Scientist: What stands out at this site is a lone arginine on a target strand, surrounded mostly by oily side chains. The target is a GIY-YIG domain-containing protein from Bacteria, and the binder is a nanobody, numbered straight along its chain.
Target: MSWFVYIVECCDETLYCGITCDIARRLNEHNGTLSGGAKYTASRRPVRLVASAEVESRAEAARIEARIKKLPKRKKLNFIASLKQI
Starting nanobody: QVQLVESGGGLVQAGGSLRLSCAASGRTSRFQVMGWFRQAQGKEREFVATIFWHVPGTYYTNSVKGRFTISRDDATNTVYLQMNSLKPEDTAIYYCAANKLFIDPEQSPQEYYKYWGQGTQVTVSS

Modelled complex:
């Protein structure tokens, strides 16, 4: 099972970071074509994918997500771009 | 390791068509994006088109919109560039590229692509 960390840009240009095993399904959830999105993105639809990276495990995805959430907006994309490719 | 092999280049008259292929082999299951770049003699390599691996989506540079179509075949790990209405200005070496990270193409996509093919020459005569 593959795990991803991803970043979407909301309609108000804010960024939301999450993890998933299925990016296409998660985007549909965030945009409301499937149930199960997030409160933050539901009030800021539509969202679009602006970055993603496959990581080694769910635990690694969660660690990276936590790091990204603490970064200012302009550093989030640079951080994910700097991740080691597996 | 990862290999990208381009094919389908050649000489064609202006207004003609070519279809480029890029076959990916090796550890390709983690690619997020594949695409095409081109480099004309004496010029910098420029972005042409990308396609996403795990989500719907394509992106094209403005000069090829409506003429070029990027597509993929997941079963064979192959990406295609259908080039129609070719112009002499399209003459270049075309490079296939791929990456295991996705960053929005508007954020300098060339520097984020780690895997590159050797290129295939496209020559469009007037």
């Amino acid at each position: 099972m593959s795990w991803f960390v991803y970043i979407v840009e909301c309609c108000d240009e804010t960024l939301y970071c999450g993890i998933t095993c299925d990016i296409a399904r998660r985007l549909n959830e965030h945009n409301g074509t499937l149930s199960g999105g997030a409160k933050y993105t539901a009030s800021r639809r539509p969202v679009r994918l602006v970055a993603s990276a496959e990581v080694e495990s769910r635990a690694e995805a969660a660690r990276i997500e936590a790091r990204i959430k603490k970064l200012p907006k302009r550093k989030k994309l640079n951080f994910i771009a700097s991740l080691k490719q597996i | 390791q990862v290999q990208l092999v381009e094919s389908g280049g050649g000489l064609v008259q202006a207004g003609g068509s070519l279809r480029l292929s890029c076959a990916a082999s090796g550890r390709t299951s983690r690619f997020q994006v594949m695409g095409w770049f081109r480099q004309a003699q004496g010029k910098e390599r420029e972005f042409v088109a990308t396609i996403f691996w795990h989500v719907p989506g394509t992106y094209y540079t403005n000069s090829v919109k409506g003429r070029f179509t990027i597509s993929r075949d997941d079963a064979t790990n192959t990406v295609y560039l259908q080039m129609n209405s070719l112009k002499p200005e399209d003459t270049a070496i075309y490079y296939c590229a791929a990456n295991k990270l996705f960053i929005d193409p508007e954020q300098s996509p060339q520097e984020y692509y780690k895997y590159w093919g050797q290129g295939t020459q496209v020559t469009v005569s007037s």
What meets that arginine, R48?

Colleague: The binder's D104, in CDR3, pairs with it by opposite charge. Around D104, the CDR3 backbone hydrogen-bonds to target strand residues V50 and S52, while F102 lies against L49, V50 and A51. L101, I103 and Y112 cover the small, greasy A81, and K100 and N99 reach Q85 near the target's end. From CDR1, R30 pairs with E54, and Q32 meets F4 and S52. All of this, the shapes as well as every gain or loss in binding, comes from computation, not from a laboratory measurement.

Scientist: The first design carries two edits, Q32V in CDR1 and Y112F in CDR3. How does it fare?

Colleague: Q32V with Y112F is predicted to be deleterious, so the starting design remains the current lead. Q32 touches F4 and hydrogen-bonds to S52; Y112 rests on A81. Valine can't make that hydrogen bond, which may contribute, but the new pose is too uncertain to read, and the pair can't be separated here.

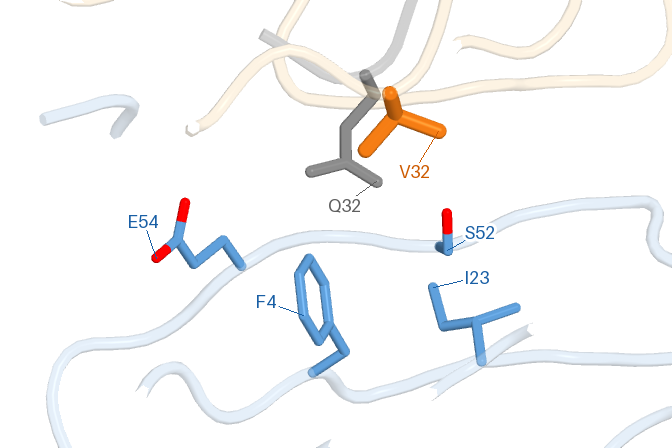
Q32V beside target residues F4, I23, S52 and E54, with the old side chain gray, the new one orange and the target's residues blue. Throughout, dashed lines are the polar contacts of just the one model drawn; the discussion ignores those that don't recur across predictions.

Scientist: Next is S29N, also in CDR1. Does a larger polar side chain matter there?

Colleague: S29N is predicted to be neutral, and the current lead stays. S29 only grazes E54, and N29 has no lasting contact with the target. The binder's H54 also loses its touch on F4, apparently at little cost. One polar side chain replaces another at the rim, so a small effect is plausible.

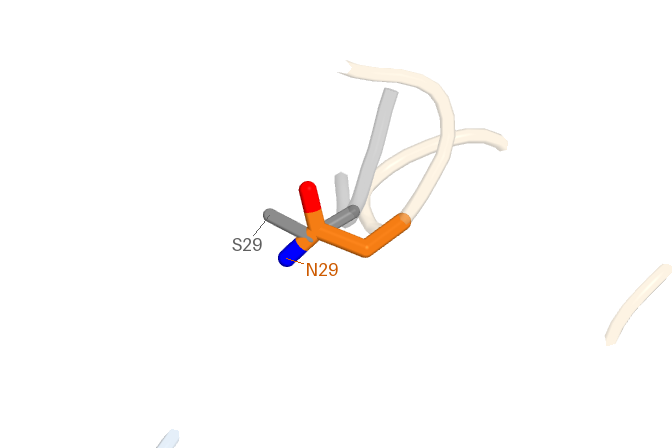
S29N, with no target residue close enough to be drawn.

Scientist: What about N99A, at the start of the CDR3 contacts?

Colleague: The predicted effect of N99A is negligible, and the current lead is unchanged. N99 hydrogen-bonds to Q85, and alanine can't. L101 picks up contact with I80, while H54 again comes away from F4. The Q85 bond may simply be worth little here.

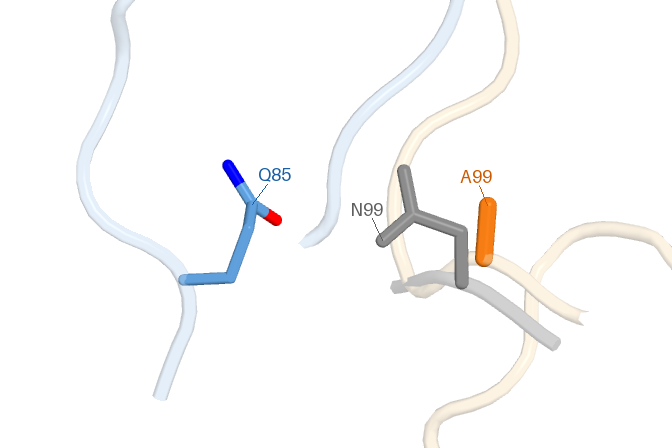
N99A beside target residue Q85.

Scientist: Back to CDR1, with Q32Y on its own. Does an aromatic ring do better near F4?

Colleague: Q32Y is a poorer predicted binder than the current lead, which stays. The glutamine's contact with F4 and hydrogen bond to S52 can't be assumed to survive, because the tyrosine version has no dependable pose. Tyrosine is polar too, so its bulk may be the trouble: this spot seems to suit a side chain both polar and modest in size.

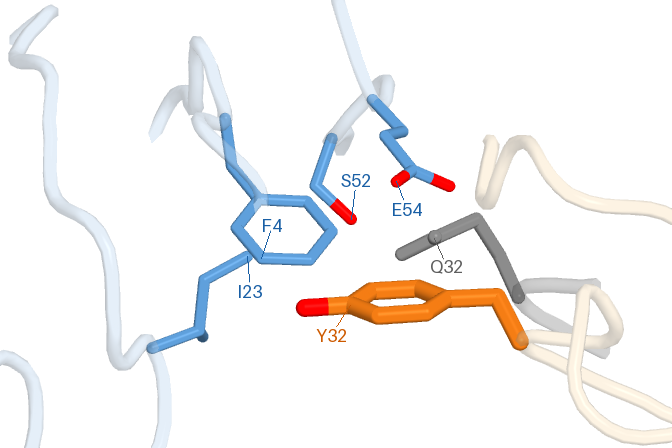
Q32Y beside target residues F4, I23, S52 and E54.

Scientist: The next design pairs S29V with N99H. Where does it rank?

Colleague: S29V with N99H ranks lower, so it isn't carried forward. S29 merely brushes E54, and N99 holds Q85 by a hydrogen bond. The variant's contacts are too uncertain to interpret. Since S29N and N99A each changed little, the loss may lie in what valine or histidine brings, but nothing says which.

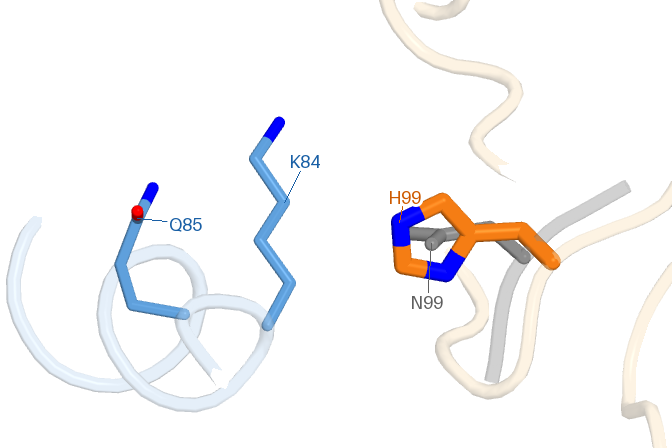
N99H beside target residues K84 and Q85.

Scientist: K100I puts an oily side chain at the CDR3 position facing Q85 and I86. What happens?

Colleague: K100I is inferior by the score, and the current lead stands. K100's side chain lies along Q85 and hydrogen-bonds to the backbone of I86, while its own backbone hydrogen-bonds to Q85. Isoleucine has no charge and can't make the side-chain bond, a likely reason for the loss, though its pose is unclear.

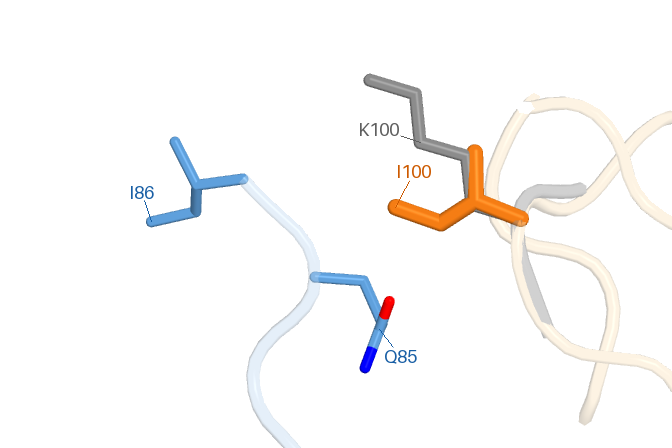
K100I beside target residues Q85 and I86.

Scientist: Right next door is L101I, a swap between two oily side chains of equal size. Can that matter?

Colleague: L101I is predicted to be strongly beneficial, and it becomes the current lead. L101 touches A53, A81 and Q85; I101 keeps all three and adds L83. R30 loses its packing against E54. Isoleucine branches closer to the backbone, and that shape may fit this greasy pocket better.

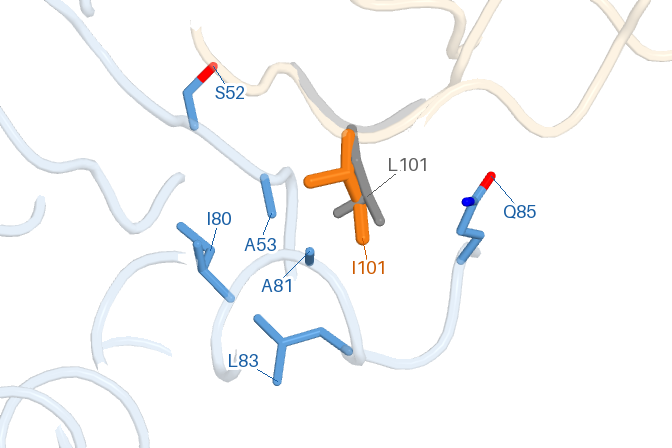
L101I beside target residues S52, A53, I80, A81, L83 and Q85.

Scientist: On that lead, the next design combines Y112F and Y115K, late in CDR3. Better or worse?

Colleague: Y112F with Y115K is predicted to be deleterious, and the L101I design stays in front. In this lead Y112 hydrogen-bonds to N78 as well as touching A81; F112 keeps only A81. Y115 goes from a faint touch on Q85 to none. K100 gains a hydrogen bond to the backbone of I86, which doesn't rescue the design. The missing tyrosine hydroxyl may hurt, but Y115K could share the blame.

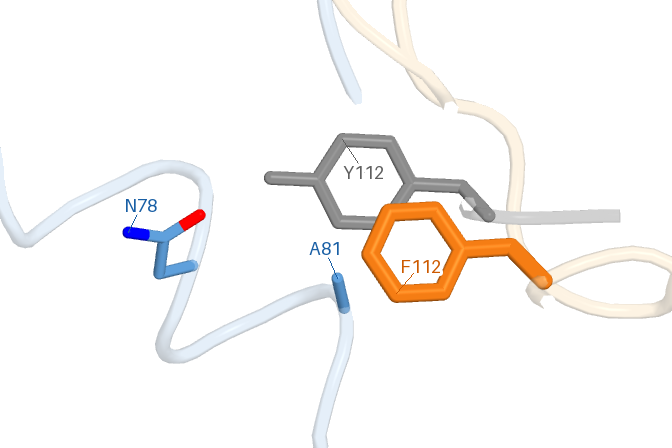
Y112F beside target residues N78 and A81.

Scientist: Now F52E in CDR2 together with E106Q in CDR3. One adds a negative charge, the other removes one.

Colleague: F52E with E106Q ranks much higher by prediction, and both edits carry forward in the new current lead. The contacts don't explain why. F52 lies on L49, whereas E52 just grazes it, and position 106 has no steady target contact before or after. R30 does regain its packing against E54. The gain belongs to the pair, not to either edit alone.

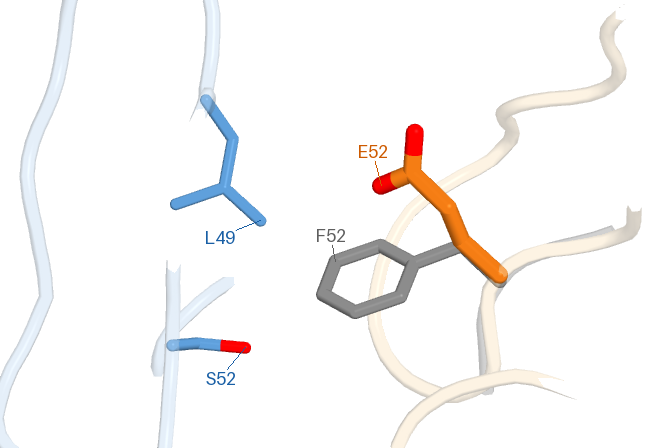
F52E beside target residues L49 and S52.

Scientist: G57R follows, also in CDR2. What does a large positive side chain do there?

Colleague: G57R is predicted to be beneficial, a plain gain, and it joins the current lead. Yet R57 makes no steady contact with the target. Around it, E52 and V55 now rest on L49, while V55 leaves I23 and A24, and R30 leaves I86. Any benefit is probably indirect, and the contacts don't settle how.

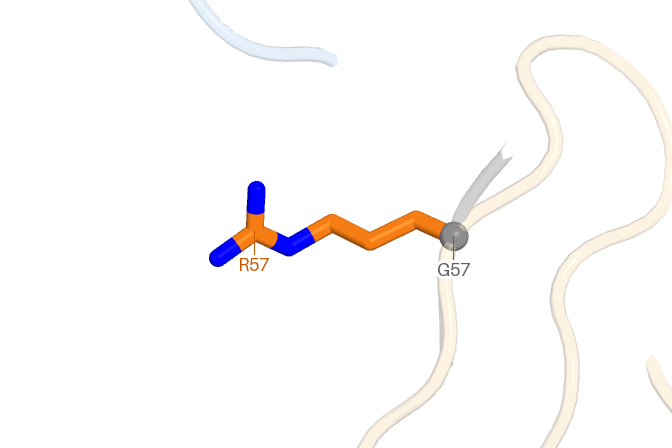
G57R, with no target residue close enough to be drawn.

Scientist: The next design has R30S in CDR1 and K100R in CDR3. Does it hold up?

Colleague: R30S with K100R is a poorer predicted binder, so the current lead stays. R30 pairs with E54 and hydrogen-bonds to S2; S30 only touches E54. R100 keeps K100's contacts with Q85 and adds a side-chain bond to the backbone of I86. R27 gains a bond to that backbone too, while Y112 leaves A81. Losing the charge pair with E54 is a reasonable suspect.

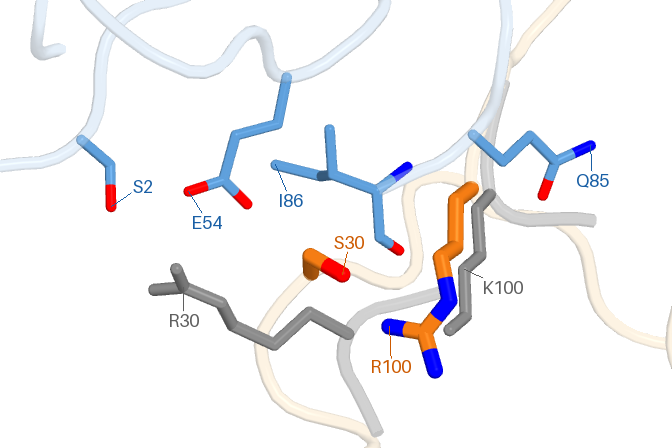
R30S and K100R beside target residues S2, E54, Q85 and I86.

Scientist: Then K100R alone should help separate the two.

Colleague: K100R by itself is predicted to be neutral, and the current lead doesn't change. Its contacts are those seen in the pair: Q85 kept, the I86 backbone added. Both side chains are long and positive, which may be why they're interchangeable. That points to R30S as the costly half of the previous design.

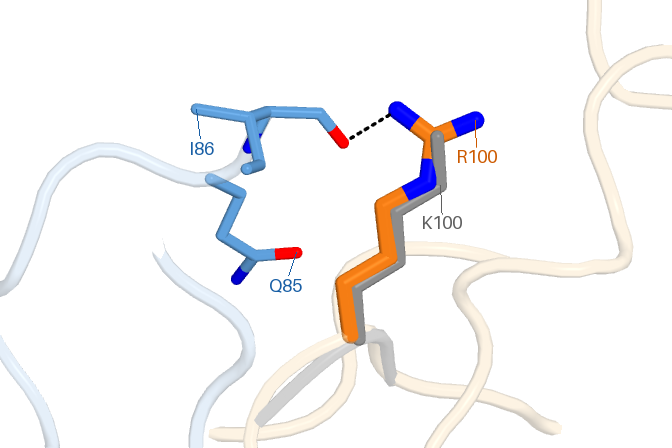
K100R beside target residues Q85 and I86.

Scientist: E52L returns an oily side chain to CDR2. Does it rest better on L49?

Colleague: E52L is inferior by the score, and E52 stays in the current lead. L52 actually touches L49 less than E52 does. V55 trades L49 for I23 and A24, R30 regains I86, and H54 loses I23. Those added oily contacts don't compensate, so the glutamate's charge may be what counts.

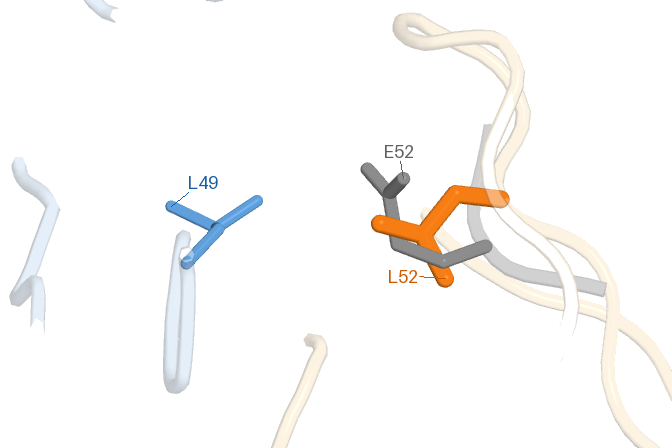
E52L beside target residue L49.

Scientist: I101V trims the isoleucine slightly. Is the full side chain needed?

Colleague: I101V makes no real difference by prediction, and the current lead stays. I101 touches A53, A81, L83 and Q85; V101 keeps A53 and Q85, and swaps the other two for I80. Valine is also branched next to the backbone, so that shape may matter more than the last bit of length.

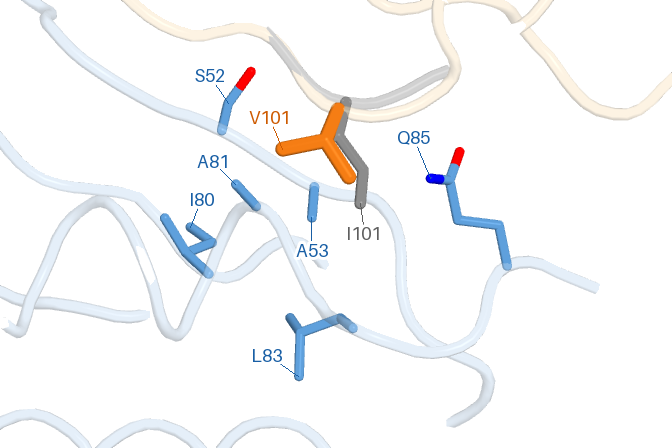
I101V beside target residues S52, A53, I80, A81, L83 and Q85.

Scientist: Two CDR3 edits come next, I103D and Y112W. What do they do?

Colleague: For I103D with Y112W the predicted effect is strongly negative, so neither is kept. I103 and Y112 both rest on A81. An acid in so greasy a place would be expected to hurt, and tryptophan is bulkier than tyrosine, but the pose is unreliable and the edits came together.

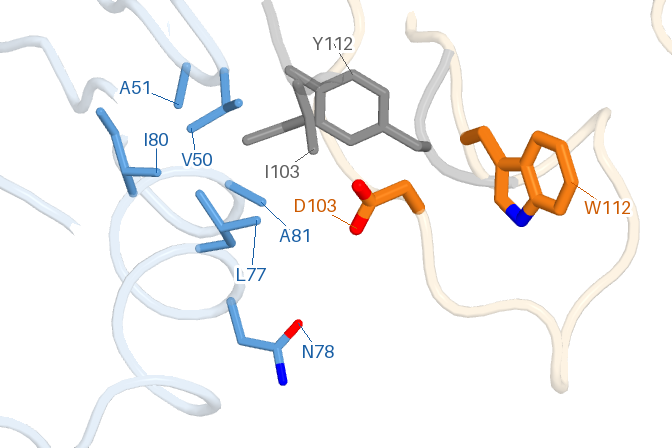
I103D and Y112W, laid onto the earlier design's pose, beside target residues V50, A51, L77, N78, I80 and A81.

Scientist: And N99V with K100T, side by side?

Colleague: N99V with K100T ranks far lower, and the current lead holds. V99 loses the hydrogen bond to Q85 and barely reaches it. T100 still hydrogen-bonds to Q85 through backbone and side chain alike, but has no positive charge. Elsewhere, E52 leaves L49, I101 swaps A81 for I80, and Q107 leaves L77, while R30 gains I86 and R57 the backbone of L49. The lost charge may matter most, since N99A was neutral, but that isn't isolated.

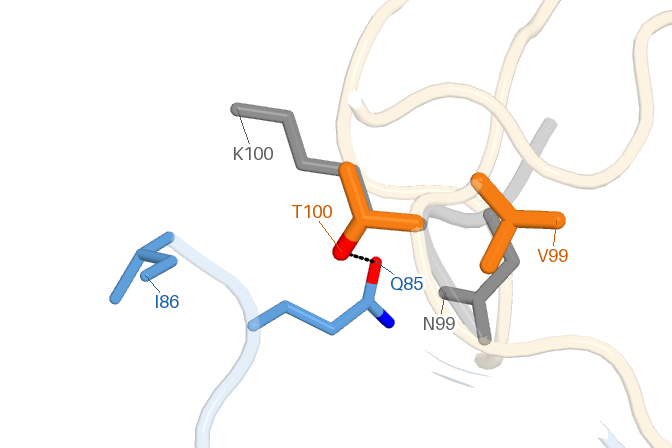
N99V and K100T beside target residues Q85 and I86.

Scientist: What about E52F with K100Y, an aromatic at each position?

Colleague: E52F with K100Y is predicted to be strongly deleterious, and the current lead is kept. The contacts barely show why: F52 still lies on L49, Y100 still meets Q85 in the same ways, and only V55 shifts, from L49 to A24. Both edits replace a charge with a ring, which may be the problem, though their shares are unknown.

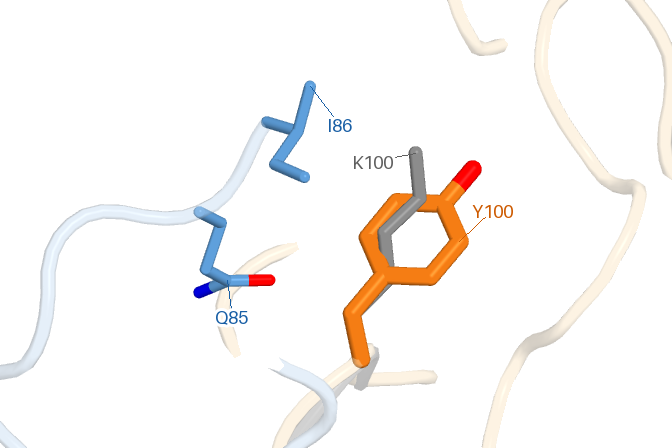
K100Y beside target residues Q85 and I86.

Scientist: So which design finishes ahead?

Colleague: The one with F52E, G57R, L101I and E106Q, which is predicted to be far superior to the start.
Final nanobody: QVQLVESGGGLVQAGGSLRLSCAASGRTSRFQVMGWFRQAQGKEREFVATIEWHVPRTYYTNSVKGRFTISRDDATNTVYLQMNSLKPEDTAIYYCAANKIFIDPQQSPQEYYKYWGQGTQVTVSS

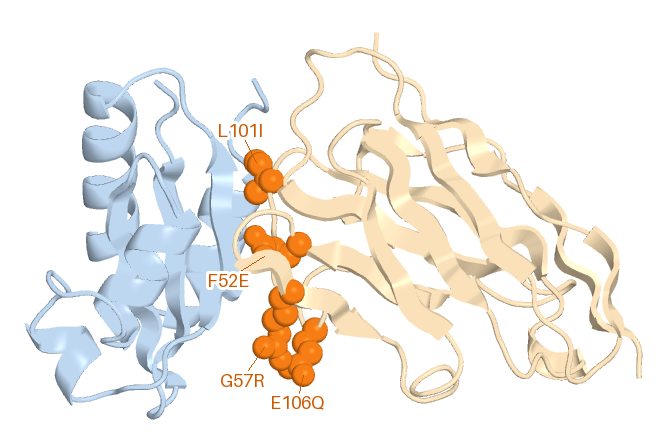
The whole final complex, with the target pale blue, the binder pale orange and the side chains that differ from the start as orange spheres.

Scientist: What does this target want from a binder?

Colleague: The predictions favor a branched oily side chain at 101, against A53 and Q85: isoleucine far outranks leucine, and valine matches isoleucine. At 100 they favor a long positive side chain near Q85 and I86. Lysine and arginine tie, isoleucine loses, and threonine and tyrosine appear only in losing pairs.

Scientist: And the other loops?

Colleague: Glutamine suits 32, facing F4 and S52, better than tyrosine, and probably better than valine. Arginine at 30 looks valuable opposite E54. At 52, glutamate beats leucine, so more grease over L49 isn't favored. Arginine at 57 helps without touching the target, while glutamine at 106 is supported only alongside F52E. Position 99 tolerates alanine, so its bond to Q85 seems dispensable.

Scientist: What should be avoided?

Colleague: Probably an acid at 103 over A81, and changes to Y112, though every edit at those two positions came with another. D104 opposite R48 and F102 along the strand look central in the model, but neither was varied, so their importance is an inference from contacts alone.